Client: The target is the bacterial addiction module toxin RelE: MSWGEVELESEVDEWFDTLDQEDRETAAFHVDLLAERGVLLGEPYTRQLRGKLRDLRLHLHREVVRITCWVAPCRRIILLTAFHEQRMHESAEIERAWRAMQRCIVEAHTADEE

The starting nanobody is: QVQLVESGGGLVQAGGSLRLSCAASGFTFSSYDMGWYRQAPGKQRELVAAIFKDGGTEYGDSVKGRFTISRGNAKNTVYLQMNSLSVEDTAVYYCARGLAGSRSSLRERFIAYWGQGTQVTVSS

Here is the predicted structure of the unmutated complex.
């Protein structure tokens, strides 16, 4: 039995659509692992970035990509943004992902409550 | 470790029926959407039928009403019952497991795990 559900926001869906077959298989493997393990996946597969915001680091054959995520109620993991890892300061990408998470939280509060 | 093994393909006369099976292992079967794709010579691979983890189903327009997808979660198997076959149904049929978490989980570009394919040939 898998832990819960993974949901891809549109940016991550669109990013996934840009991958060649080899990288798509690598990315899908990690998304599947996250769905099966959920919060138990933990380090080193995911890292806490800020508050509830975490990321998943993917080693593709030409690049390292970070997928930001957070654990939402009802055992859901929401994949928010995707960005290429660089040696430069990453704060703009973390801030962008933080804002995406906050919008996701607001949308859940305006949807039917459970 | 994910494995998908199709069986049940073969030669059948037009108007006939065939049942495909896909035995799955290496994952929590009941937690994933499953699908059947097919690829005819010279054509792109297309989704034929999908069965979602909640039990819902979807079919391509050309097979609706003739094909039935089902799953046996206790046997980790997905089935495709194909009735009223015509020569246009001739193709290699592939079992596929959907991507966790996507609303379009069975979109071909999201599929990481495919079976080997089984040939279905419909003669007139």
């Amino acid at each position: 039995m898998s832990w819960g559900e993974v949901e891809l926001e549109s940016e991550v869906d669109e990013w996934f659509d840009t991958l060649d077959q080899e990288d798509r298989e690598t990315a899908a493997f990690h998304v599947d692992l996250l769905a099966e393990r959920g919060v138990l996946l933990g380090e080193p597969y995911t890292r806490q970035l800020r508050g509830k915001l975490r990321d998943l680091r993917l080693h593709l054959h030409r690049e390292v990509v970070r997928i930001t995520c957070w654990v939402a109620p009802c055992r859901r993991i929401i994949l928010l943004t995707a960005f290429h890892e660089q040696r430069m300061h990453e704060s703009a990408e973390i801030e962008r992902a933080w804002r995406a998470m906050q919008r996701c939280i607001v949308e859940a509060h305006t949807a039917d409550e459970e | 470790q994910v494995q998908l093994v199709e069986s049940g393909g073969g030669l059948v006369q037009a108007g006939g029926s065939l049942r495909l099976s896909c035995a799955a292992s290496g994952f929590t079967f009941s937690s994933y959407d499953m699908g059947w794709y097919r690829q005819a010579p010279g054509k792109q691979r297309e989704l034929v039928a999908a069965i979602f983890k909640d039990g819902g189903t979807e079919y391509g327009d050309s097979v609706k009403g003739r094909f039935t997808i089902s799953r046996g979660n206790a046997k980790n198997t997905v089935y495709l019952q194909m009735n009223s076959l015509s020569v246009e149904d001739t193709a290699v049929y592939y079992c596929a497991r959907g991507l966790a978490g996507s609303r379009s989980s069975l979109r071909e570009r999201f599929i990481a795990y495919w079976g080997q394919g089984t040939q279905v040939t419909v003669s007139s």

Consultant: All structures and binding effects here are computed predictions, not measurements.

Client: Numbering sequentially along the nanobody, what does the first round, R97S+S102K+Y113T, do?

Consultant: It is predicted to be harmful, so the starting design remains the parent, the best so far. These CDR3 edits leave no reliable pose. Serine cannot replace Arg97's salt bridge to target Asp32, a plausible cause since binder Ser102 and Tyr113 only graze RelE.

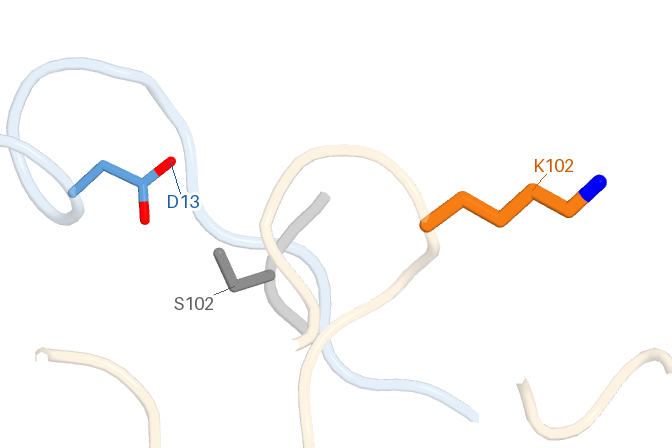
S102K laid onto the parent's pose near target Asp13, with the old side chain gray, the new orange and target residues blue. Only one of the repeated predictions is pictured each time, with dashes for its possible hydrogen bonds; the description keeps to bonds found in a majority of the models.

Client: What about T28V+A100S+G101K?

Consultant: The modelled interaction gets weaker, and the placement becomes uncertain. Thr28 in CDR1 and Ala100 in CDR3 make marginal contact, but binder Gly101 hydrogen-bonds to target Val6, backbone to backbone. Lysine may obstruct that close approach. The parent stays.

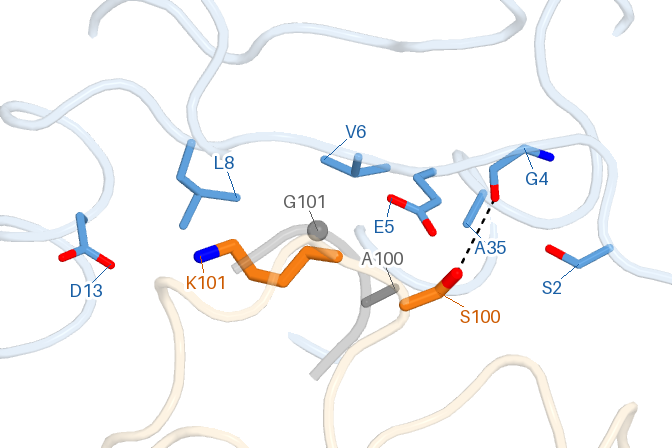
G101K and A100S near target Val6, Leu8 and Ala35.

Client: And Y32L+A100P+R107K+F110Y?

Consultant: This set is predicted to be harmless, but without a gain it is dropped. In CDR3, Pro100 rests against target Val31 and Asp32, while Tyr110 gives up packing on target Phe16 and other packing is lost nearby. These changes may cancel. Binder Leu32 and Lys107 make no lasting contact.

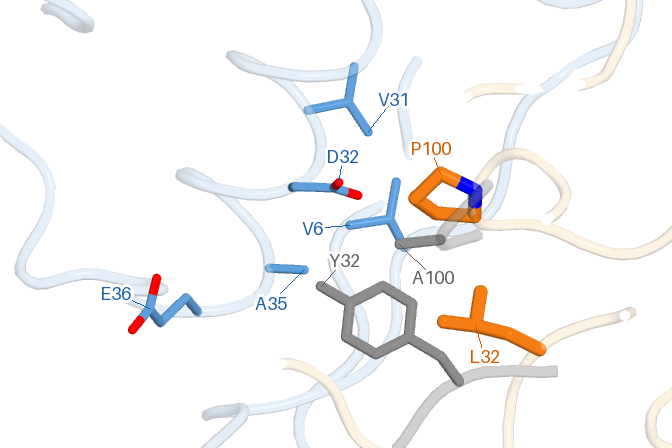
A100P and Y32L near target Val31, Asp32 and Glu36.

Client: How does Y32H+G56S+L99V fare?

Consultant: It is predicted to be helpful and becomes the parent. In CDR3, Val99 keeps leucine's contact with target Phe16 but trades target Ala28 and Val31 for Arg24. Binder Ile111 gains a backbone hydrogen bond to target Gln21. The shorter side chain may let the loop resettle, though no edit is isolated. Binder His32 only brushes RelE, and Ser56 stays clear.

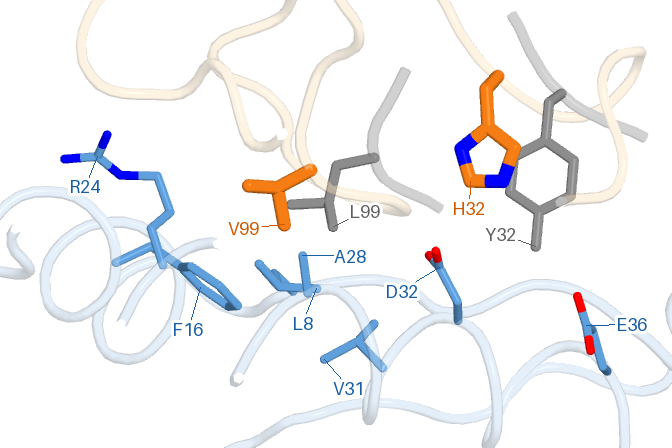
L99V and Y32H near target Phe16, Arg24 and Asp32.

Client: What does F52Y do alone?

Consultant: The modelled interaction is essentially unchanged, and the parent stays. Neither ring at this CDR2 position engages RelE steadily, so the added hydroxyl probably has no partner there.

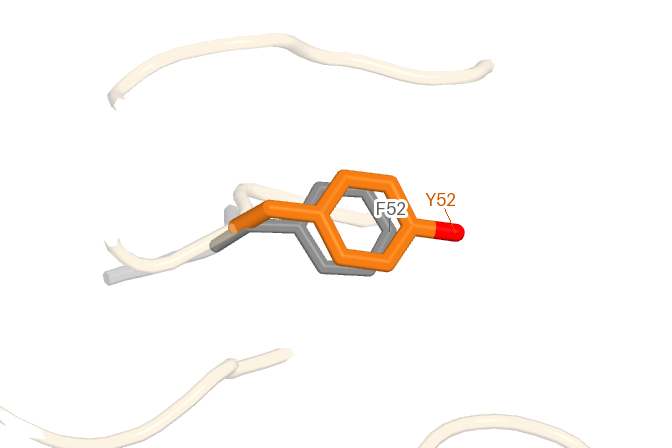
F52Y, with no target residue close enough to draw.

Client: What about F27K+F110Y+A112H?

Consultant: The modelled interaction gets much weaker, with no dependable pose, so these are discarded. The parent's Phe110 lies against target Asp13, Phe16 and Asp17, and its Ala112 backbone bonds to target Gln21. Extra bulk could crowd this CDR3 stretch, while losing Phe27 might unsettle CDR1.

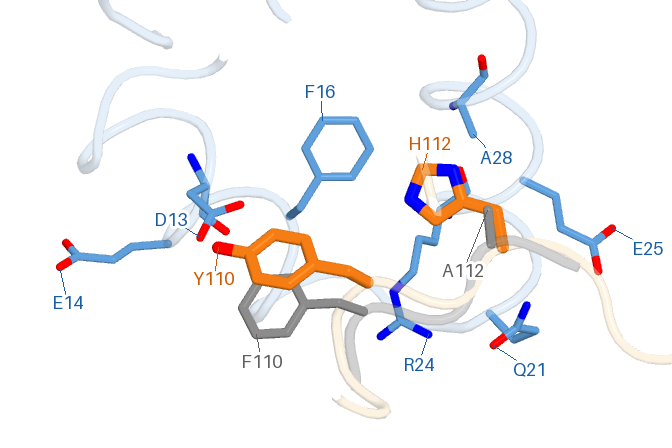
A112H and F110Y on the parent's pose, near target Phe16 and Gln21.

Client: And G101F?

Consultant: It is predicted to be very harmful and is rejected. In this parent, Gly101 pairs with the backbone of target Leu8. With phenylalanine no clear pose emerges, suggesting that a ring cannot fit so close to the target's strand.

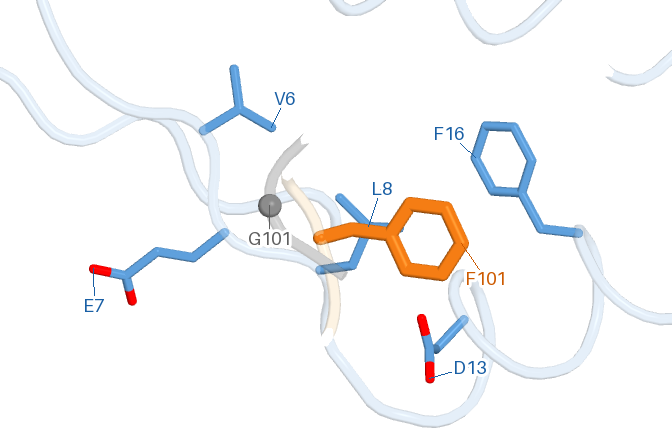
G101F on the parent's pose, near target Val6, Glu7 and Leu8.

Client: What happens with R103Y+R109S+I111R?

Consultant: A much weaker modelled interaction leaves the parent in place. The pose becomes unreliable, and serine removes binder Arg109's salt bridge to target Asp17. Binder Ile111, whose backbone bonds to target Gln21 and Arg24, also becomes a positive residue that Arg24 may repel.

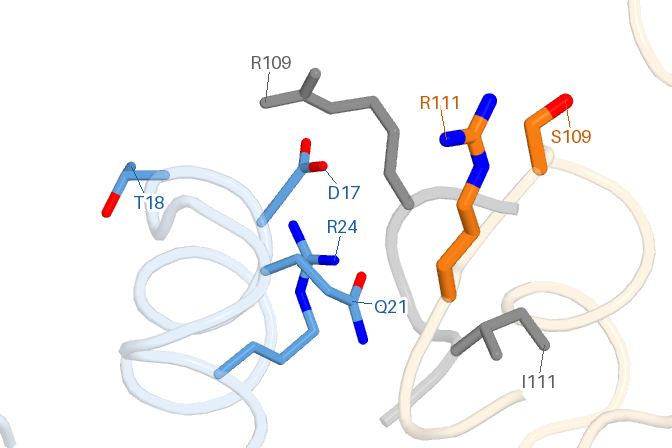
R109S and I111R on the parent's pose, near target Asp17, Gln21 and Arg24.

Client: How about V99S?

Consultant: That edit is predicted to be very harmful and is not kept. Binder Val99 nestles against target Phe16 and Arg24, whereas the serine variant finds no convincing placement. A small polar group probably cannot replace that nonpolar packing.

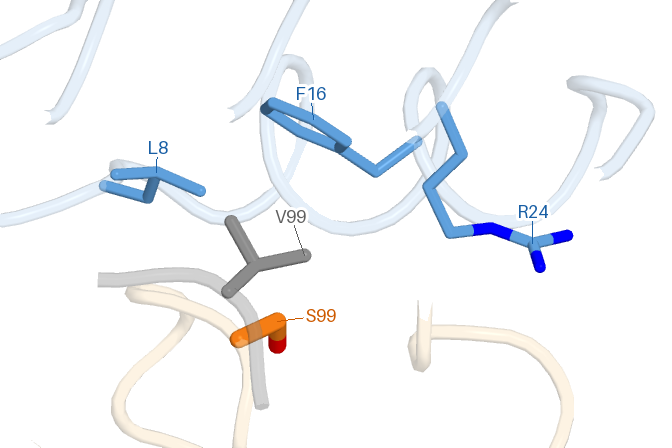
V99S on the parent's pose, near target Leu8, Phe16 and Arg24.

Client: And F110G?

Consultant: The modelled interaction gets much stronger, making this the parent. The ring's packing against target Asp13, Phe16 and Asp17 disappears, and glycine only skims the surface. The salt bridge to target Asp17 passes from binder Arg109 to Arg107. Contacts alone do not explain the gain; perhaps less bulk or a freer backbone lets CDR3 sit better.

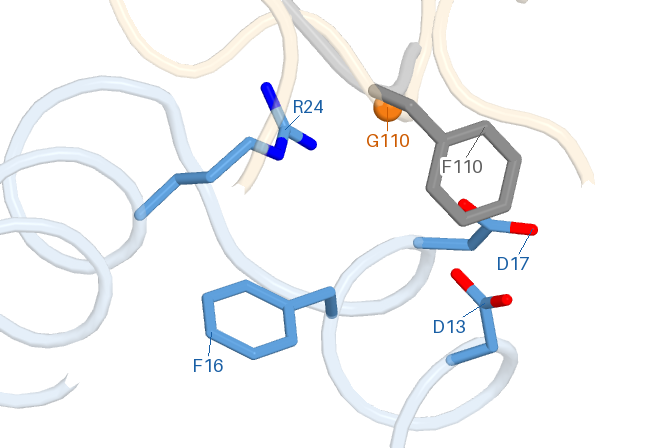
F110G near target Asp13, Phe16, Asp17 and Arg24.

Client: What comes of S31N+F52Y+E58D?

Consultant: Together they are predicted to be harmless, and the parent stands. Asn31 in CDR1 turns a faint contact with target Ser2 into a hydrogen bond, while the CDR2 edits remain off the interface. A new bond may merely replace one with water.

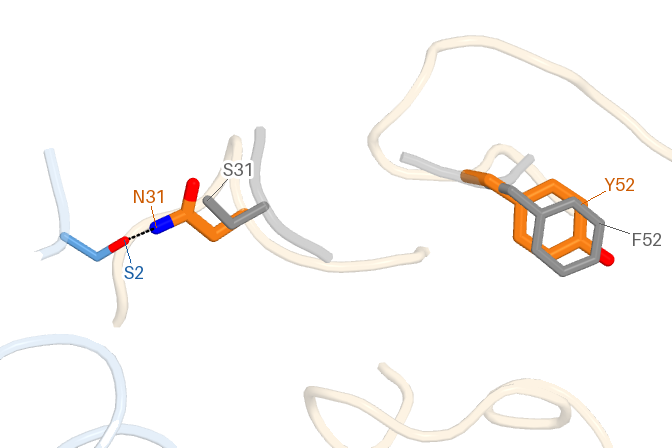
S31N and F52Y, with target Ser2.

Client: What does S104I do?

Consultant: It is predicted to be harmful, so serine stays. Isoleucine makes fuller contact with target Asp13, but binder Arg107 loses its salt bridge to target Asp17. Binder Arg109 also loses its backbone bond to target Arg24, and Ile111 switches from target Gln21 to Arg24. Local packing seems to come at the expense of the rest of CDR3.

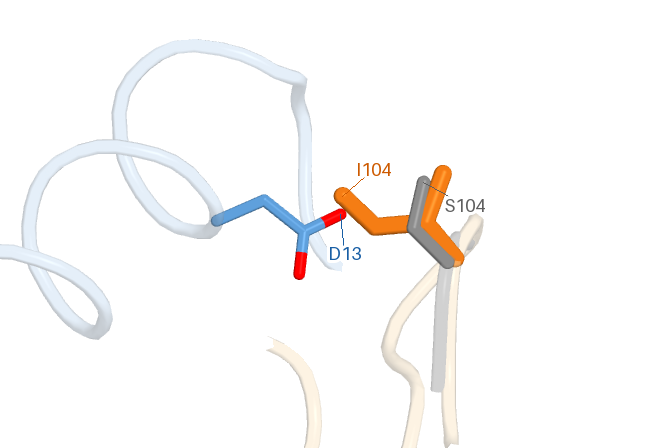
S104I near target Asp13.

Client: And S102K+R103F+R109L+Y113H?

Consultant: The modelled interaction gets far weaker, with no trustworthy pose, and the parent is retained. There, Ser102 hydrogen-bonds to target Asp13, Arg103 forms a salt bridge with target Glu9, Arg109 bonds to target Asp17's backbone, and Tyr113 leans on target Glu25 and Ala28. Removing arginines beside this acidic surface is probably costly, though any of the edits could contribute.

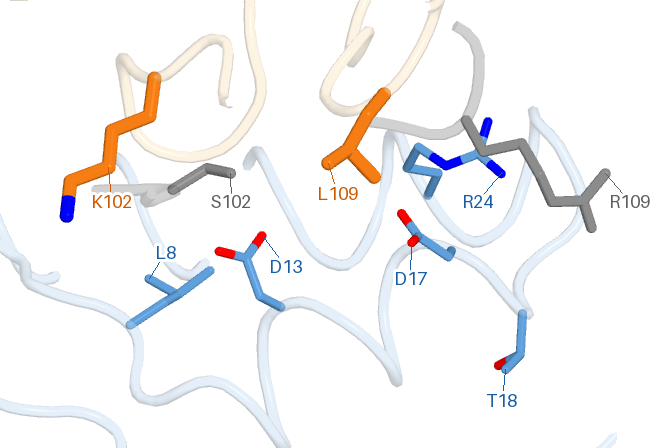
R109L and S102K on the parent's pose, near target Asp13, Asp17 and Arg24.

Client: What about S31N+F52Y+S102H+L106M?

Consultant: This combination is predicted to be helpful and becomes the parent. Where serine bonded to target Asp13, His102 packs against target Leu8 and Asp13 and hydrogen-bonds to Asp17 and the Asp13 backbone. Binder Asn31 bonds to target Ser2, and Thr28 to target Glu36; binder Tyr52 and Met106 make no steady contact. Since S31N+F52Y changed little alongside E58D, histidine's polar ring is the likeliest contributor, though it is not tested alone.

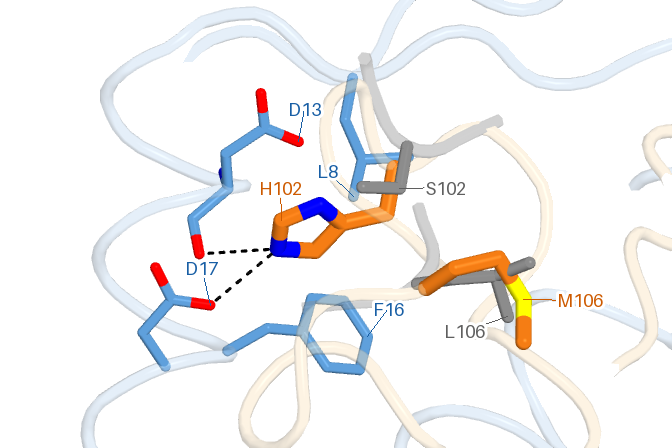
S102H and L106M, with target Leu8, Asp13 and Asp17.

Client: How does R109V+I111L+Y113H fare?

Consultant: It is predicted to be very harmful and is dropped, its placement unresolved. The parent's Arg109 lies along target Asp17 and its Tyr113 against target Glu25, while the backbones of binder residues 109 and 111 bond to target Arg24 and Gln21. Reshaping these side chains may dislodge that whole stretch.

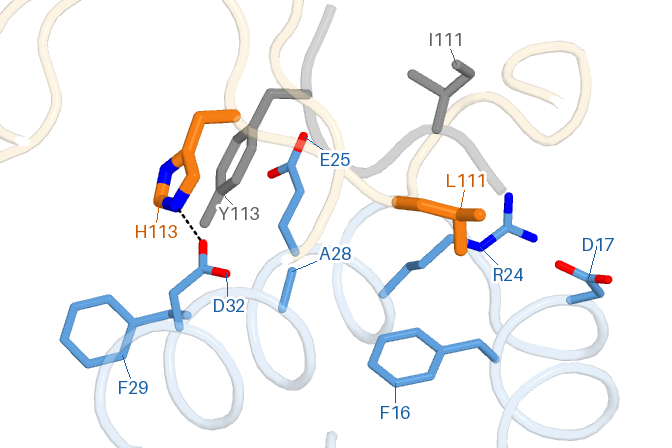
Y113H and I111L near target Arg24, Glu25 and Ala28.

Client: And G101S?

Consultant: The modelled interaction gets much weaker, so glycine stays. Ser101 loses the backbone bond to target Leu8 and merely grazes target Val6. Binder His102 loses its hydrogen bonds, and Val99 its packing on target Arg24. With lysine and phenylalanine also faring poorly, the position appears to need glycine's tiny size or backbone freedom.

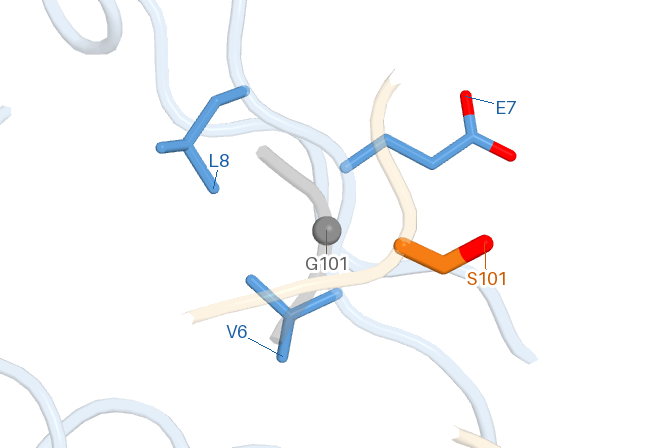
G101S near target Val6, Glu7 and Leu8.

Client: Which design is best overall?

Consultant: The parent from round fourteen, carrying S31N+Y32H+F52Y+G56S+L99V+S102H+L106M+F110G. Its modelled interaction is much stronger than the starting design's, and its interface is confidently predicted: QVQLVESGGGLVQAGGSLRLSCAASGFTFSNHDMGWYRQAPGKQRELVAAIYKDGSTEYGDSVKGRFTISRGNAKNTVYLQMNSLSVEDTAVYYCARGVAGHRSSMRERGIAYWGQGTQVTVSS

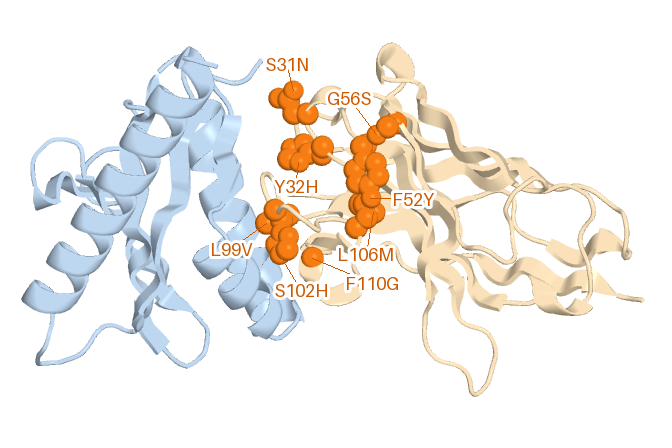
The final complex, with the target pale blue, the binder pale orange and side chains differing from the start as orange spheres.

Client: What does RelE want from a binder?

Consultant: The predictions favor an interface carried by CDR3. Single edits support glycine at 101 against the target's strand, nonpolar valine at 99 against target Phe16, and glycine over phenylalanine at 110.

Combined edits suggest histidine at 102 and arginines at 103 and 109 for the target's acidic Glu9, Asp13 and Asp17, with Arg97 facing target Asp32 and Tyr113 against target Glu25. Binder Lys53 pairs with target Glu5, while binder Trp114 and the backbones of 111 and 112 hold target Gln21.

The predictions disfavor a side chain at 101, serine at 99, isoleucine at 104, and sets of edits that strip away the interface arginines. Extra packing appears worthwhile only when the loop's surrounding hydrogen bonds and salt bridges survive.